Side-chain replacements in a minibinder against a Streptomyces DUF721 domain-containing protein

The binder covered a mostly helical surface of the Streptomyces DUF721 domain-containing protein, where leucines, a valine and a tryptophan lay among glutamines and charged residues. All structures and binding effects described here were computed, and none was tested experimentally.

Target sequence: MGGVMGRWPQIVGDDLANHCVPLRYDEDPAARVLTVSCDSTAWATQLRLLAPQLVARLNADLGQGTVRMIKVVGPGARSAGSGRCGRPAARGPATPTAEALLSPGR

Starting binder, 68 residues: SNASLERSPFWELFSEAMRELVERRKRENPGLSKREILERIVEEYKGMHELLGRMARRFMEKYLAEQQ

Co-folded model of the target and the binder:
């Protein structure tokens, strides 16, 4: 977590860093998933769109093969404040709009 | 004009993603001009977030200027 977390604003810029923060990084070689929390559905949607470019940028800065995938979590999860142990995953619809915005032709 | 937006690493990420989005939308809508596609994108982005709307408009301005 130190490498991505410590370089996040430098890599992505202050504008994105002010609205999206990395929560965790799964180091498992088969996963290598960076989970990012966004403070609005707009920023979550935008982050999903630029995810391939962001993965390439992170790997260029941190080393090839460091991040395989970015998982984006919208404002509902950030508002909850705790999504780790002891909490059921199946909470109600906190951020239903991101998928609709990303759907082509919708 | 927001010249400081273009100095950000975010602008680089945003611009590359926007180029891909424009190309995808053009393939999906071959009868629309790239200007019309960009105007639709800017309108969608303005509805989402003020900063992202400004960035989308700035991208459109630069993209269309490159055609000259």
């Amino acid at each position: 977590m130190g490498g991505v977390m410590g370089r996040w604003p430098q890599i992505v810029g202050d504008d994105l860093a002010n609205h999206c923060v990395p929560l965790r990084y799964d180091e498992d070689p088969a996963a290598r998933v960076l989970t990012v929390s966004c403070d609005s559905t707009a920023w979550a949607t935008q982050l999903r769109l630029l995810a391939p470019q962001l993965v390439a940028r992170l790997n260029a800065d941190l080393g090839q093969g460091t991040v395989r995938m970015i998982k984006v979590v919208g404002p509902g999860a950030r508002s909850a404040g705790s999504g780790r142990c002891g909490r059921p995953a199946a909470r109600g619809p906190a951020t239903p709009t991101a998928e609709a915005l990303l759907s082509p032709g919708r | 004009s927001n010249a400081s937006l273009e100095r950000s690493p975010f602008w680089e990420l945003f611009s590359e993603a926007m180029r891909e989005l424009v190309e995808r939308r053009k393939r999906e809508n071959p009868g629309l001009s790239k200007r019309e596609i960009l105007e639709r994108i800017v309108e969608e982005y303005k509805g989402m977030h003020e900063l992202l709307g400004r960035m989308a408009r700035r991208f459109m301005e630069k993209y269309l200027a490159e055609q000259q």

In the starting model, binder helix 2 ran across target V12, L16, L49, L50, Q53, L54 and R57, while helices 3 and 4 and their connecting loop met target A42, W43 and Q46. Each step applied replacements to the template, meaning the best design so far, and was judged against it.

Step 1. F14L, A17L and E28V together were expected to reduce affinity sharply. No reliable complex emerged. In binder helix 2, F14 had rested on target Q46 and A17 on target L49 and L50, while E28 lay off the interface. Losing the aromatic ring or crowding the alanine's site could have been responsible, but the effects were not separated.

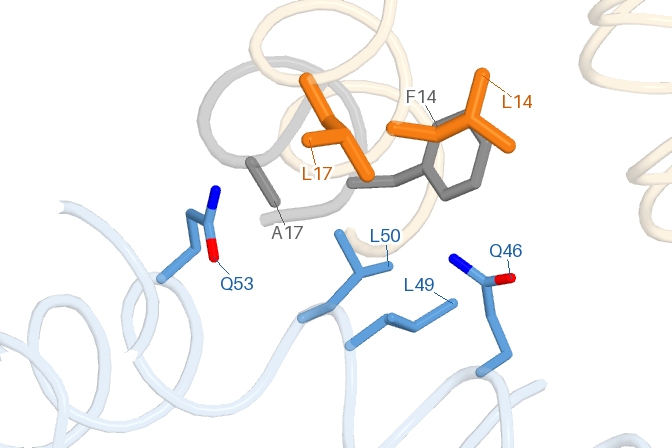
A17L and F14L near target Q46, L49, L50 and Q53, with old side chains gray, new ones orange and target residues blue. Throughout, dashed lines are the polar contacts of just the one model drawn; the description keeps to bonds found in a majority of the models.

Step 2. With A17N, L21D and M48Y, the design was a far poorer predicted binder. Its placement became uncertain. Binder A17 had sat against target L49 and L50, and L21 had grazed L49, so polar groups there plausibly suited the leucines badly. Tyrosine also added bulk where binder M48 had met target A42.

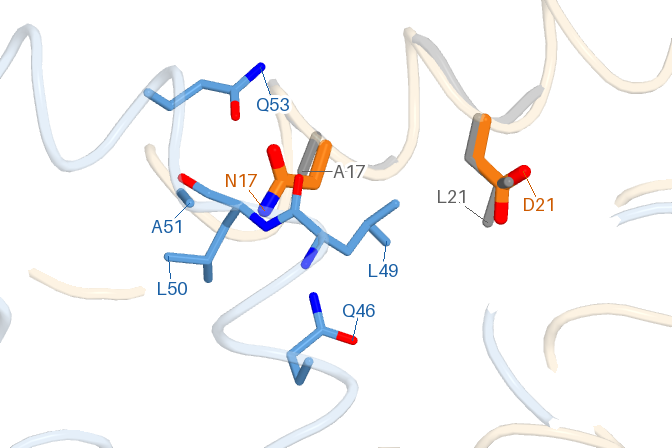
A17N and L21D, overlaid on the template's pose, near target Q46, L49, L50, A51 and Q53.

Step 3. Combining L5I, E16D and M18E was expected to reduce affinity greatly. The model settled on no dependable arrangement. Binder L5 had made no lasting contact, E16 had lain against target Q53, and M18 had brushed target Q46 and L49. The shorter aspartate may have lost reach, or the charge at position 18 may have disturbed nonpolar packing.

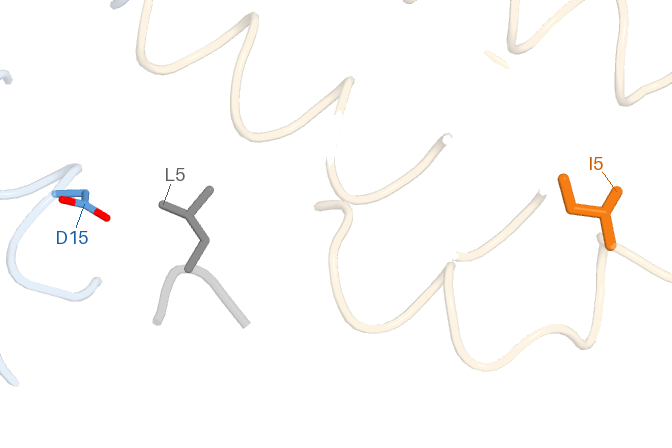
L5I, overlaid on the template's pose, near target D15.

Step 4. S4E with E20A gave a better predicted binder, which became the template. Position 4, in binder helix 1, stayed clear of the target. In helix 2, E20 had hydrogen-bonded to target Q53, which A20 only skimmed. That bond was evidently dispensable, and alanine may have steadied the helix, although neither replacement could be credited alone.

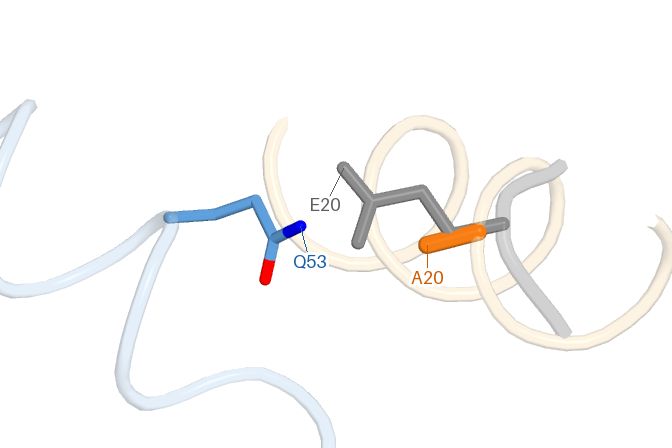
E20A beside target Q53.

Step 5. F10Y and E12K were expected to cause a large reduction in affinity. Like the phenylalanine, binder Y10 kept a backbone hydrogen bond to target V12 and lay against target L16, W43 and L50; it also touched D15. Binder K12, however, lost the glutamate's salt bridge to target R57. Placing like charges together was a plausible cause, though the added hydroxyl may also have been costly in nonpolar surroundings.

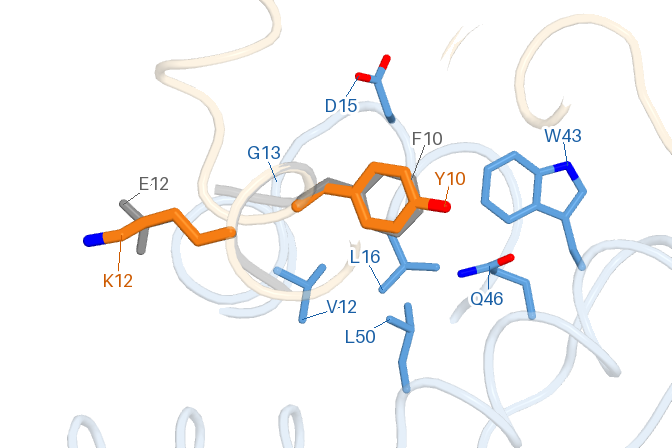
F10Y and E12K with target V12, G13, D15, L16, W43, Q46 and L50.

Step 6. I37V, Y45H and M60K left predicted affinity about the same, and the template was kept. Binder positions 37 and 60 did not engage the target. In helix 3, H45 preserved the tyrosine's hydrogen bond to target Q46 but not its packing. Binder A17 also lost contact with target L49, and binder H49 its hydrogen bond to target W43, without evident net cost.

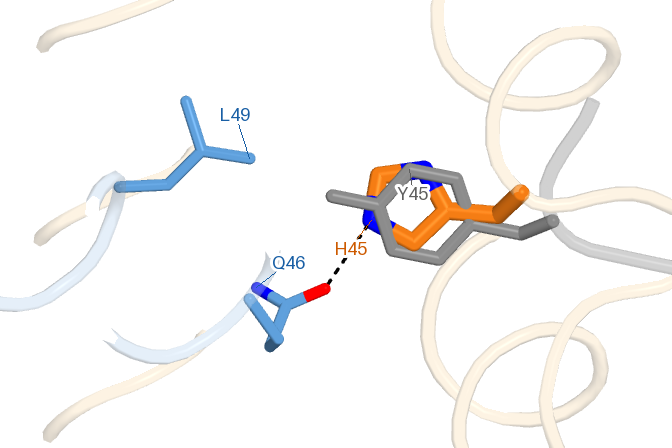
Y45H near target Q46 and L49.

Step 7. The set E43A, Y45H and G47A was expected to enhance affinity, and was carried forward. Binder H45 again hydrogen-bonded to target Q46, while binder M18 took over from A17 against target L49. Neither new alanine contacted the target, but both could have stabilized helix 3, especially the one replacing a flexible glycine. Since Y45H had also appeared in the neutral step 6, it could not be assumed to explain the gain.

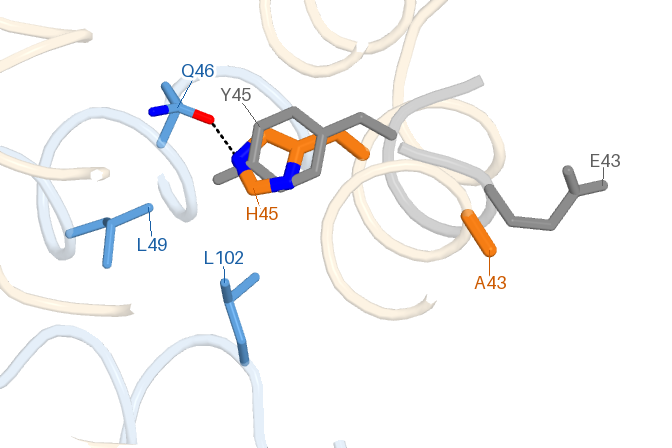
Y45H and E43A with target Q46, L49 and L102.

Step 8. K34D alone produced a much poorer predicted binder. The complex could no longer be modeled with confidence. Binder K34, in helix 3, had made no persistent target contact, so the interface offered no explanation. The charge reversal may have upset interactions within the binder.

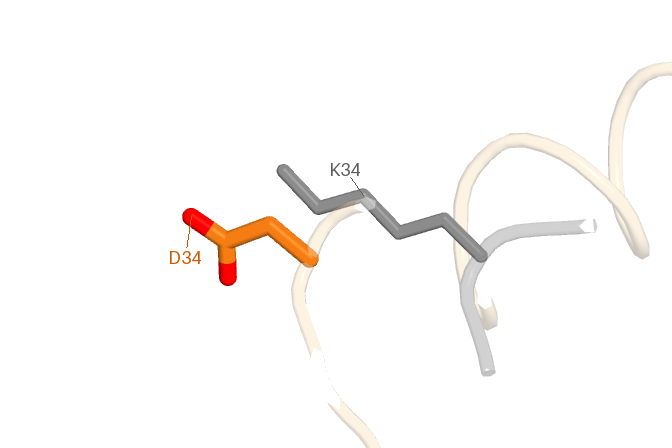
K34D, overlaid on the template's pose, with no target residue close enough to show.

Step 9. The single replacement L5M yielded a better predicted binder and was adopted into the template. Neither leucine nor methionine at this site in binder helix 1 touched the target consistently. The contacts therefore did not account for the gain, which may have reflected how the flexible methionine fitted within the binder.

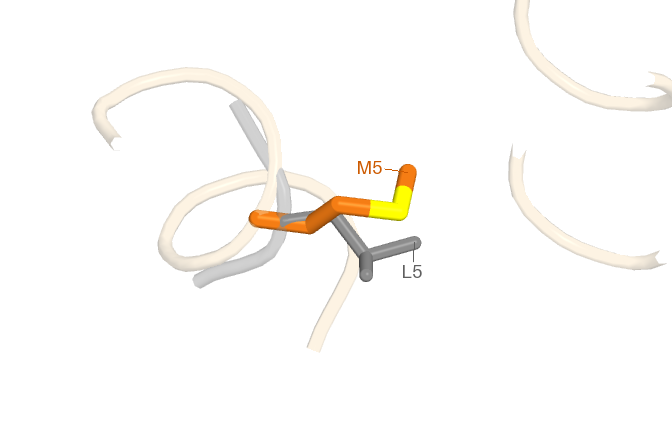
L5M, with no target residue close enough to show.

Step 10. Pairing P9N with F14Y was expected to reduce affinity severely. No convincing binding mode remained. Binder P9, at the start of helix 2, had nestled against target V12 and G13, and F14 against target Q46. Asparagine gave up proline's rigid, nonpolar ring, while tyrosine added a hydroxyl needing room and a partner; either could have mattered.

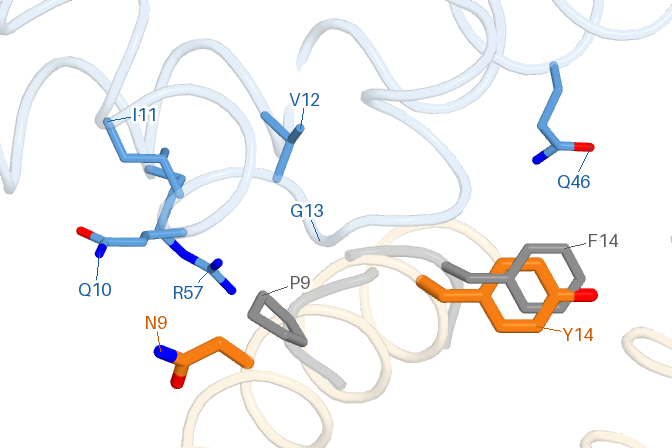
P9N and F14Y, overlaid on the template's pose, near target Q10, I11, V12, G13, Q46 and R57.

Step 11. A17M made the design a far poorer predicted binder. Binder A17 had fitted against target L50 and Q53. The methionine instead met target L49 and L50, and binder M18 lost its contact with L49. Leucine and asparagine here had also belonged to poorer variants, suggesting that the helix lay too close to the target to admit a larger side chain.

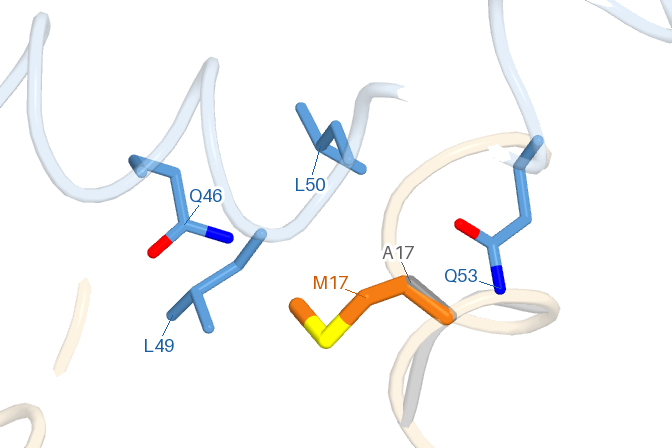
A17M near target Q46, L49, L50 and Q53, with the template overlaid on the variant's pose.

Step 12. For L21M with M48I, a steep reduction in affinity was expected. Binder L21 had leaned on target L49, which the methionine scarcely reached. Binder M48 had spanned target A42 and T45, whereas the branched isoleucine kept only A42. Binder M18 also left target L49, and binder H49 lost its hydrogen bond to target W43. Both replacements conserved nonpolar character, so shape apparently mattered.

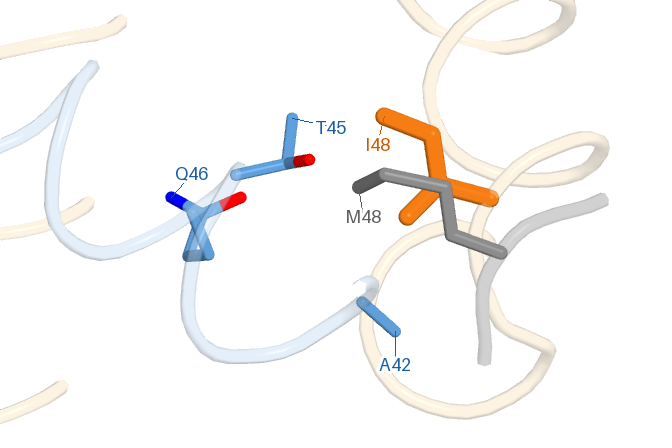
M48I beside target A42, T45 and Q46.

Step 13. The variant carrying P9F and F14Y was a much poorer predicted binder. It could not be placed reliably on the target. Phenylalanine may have been too bulky for the proline's seat on target V12 and G13. However, F14Y, facing target Q46, was shared with step 10 and could have explained both results.

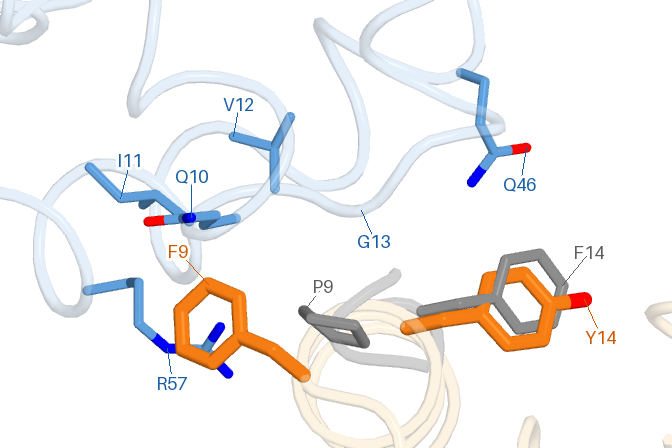
P9F and F14Y, overlaid on the template's pose, near target Q10, I11, V12, G13, Q46 and R57.

Step 14. E12K with R35K was expected to reduce affinity substantially. The bound arrangement became unresolved. Binder R35 had lain away from the interface and its replacement kept the charge, whereas E12K again removed the acidic partner of target R57. Together with step 5, this pointed to the salt bridge as important, although E12K was never tried alone.

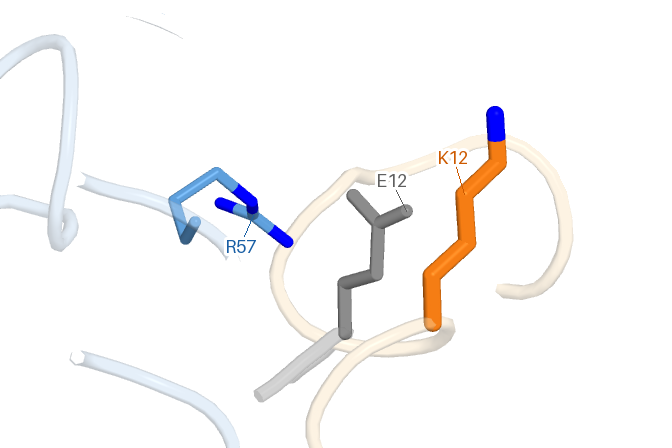
E12K, overlaid on the template's pose, beside target R57.

Step 15. A far poorer predicted binder resulted from L13Q. The model found no well-defined complex. Binder L13, in helix 2, had been enclosed by target V12, Q53, L54 and R57. Glutamine probably brought a polar amide into a site better filled by hydrocarbon.

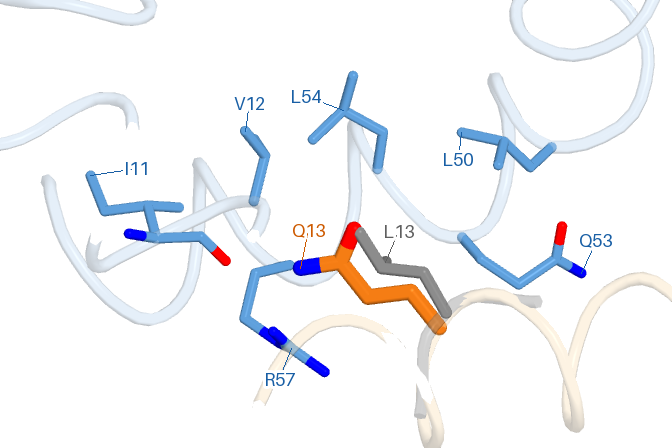
L13Q, overlaid on the template's pose, among target I11, V12, L50, Q53, L54 and R57.

Step 16. L13E was expected to reduce affinity drastically. Again, no trustworthy complex formed. Although target R57 offered a nearby positive charge, that presumably could not repay burying a carboxylate against target V12 and L54. Both polar replacements of binder L13 thus suggested a need for nonpolar packing.

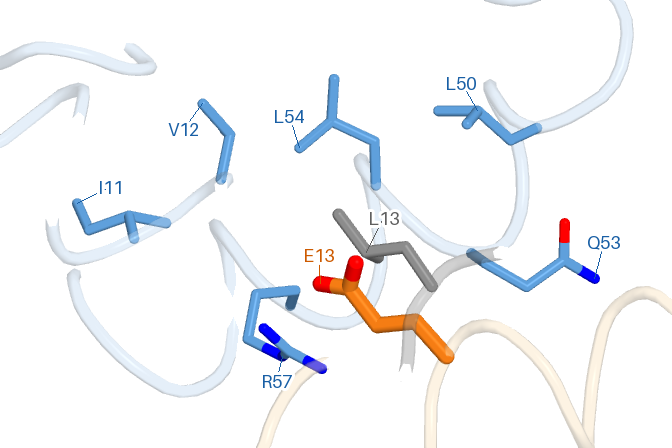
L13E, overlaid on the template's pose, among target I11, V12, L50, Q53, L54 and R57.

The best design overall came from step 9 and carried S4E, L5M, E20A, E43A, Y45H and G47A. It was a far better predicted binder than the start, with a confidently modeled interface.

Final binder: SNAEMERSPFWELFSEAMRALVERRKRENPGLSKREILERIVAEHKAMHELLGRMARRFMEKYLAEQQ

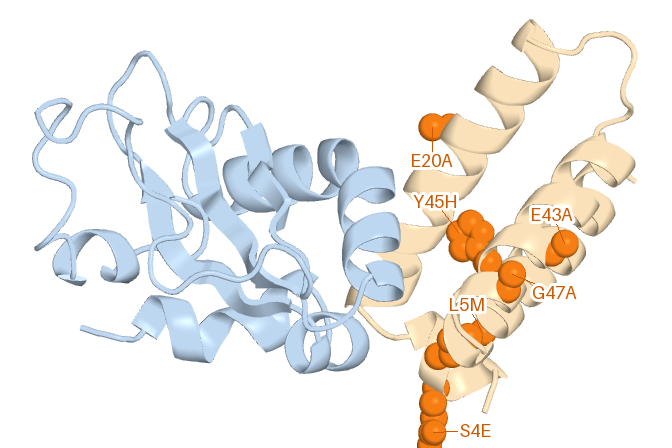
The final complex, with the target pale blue, the binder pale orange and side chains differing from the start as orange spheres.

For this target, the predictions favored a closely fitted binder helix 2. The clearest preferences were for nonpolar L13 against target V12 and L54, and small A17 against target L50. Combined replacements also supported acidic E12 opposite target R57, compact P9 on target V12 and G13, aromatic F10 against target L16, W43 and L50, and F14 at target Q46. Nonpolar binder M18 and L21 covered target L49.

Beyond that helix, the favored design placed a hydrogen-bonding side chain at binder position 45 against target Q46, unbranched M48 on target A42 and T45, and binder H49, L51 and L52 around target W43. The predictions argued against polarity at binder position 13, bulk at 17, positive charge at 12 and aspartate at 34. Gains came with replacements at the rim or away from the interface, while the central side chains were left intact.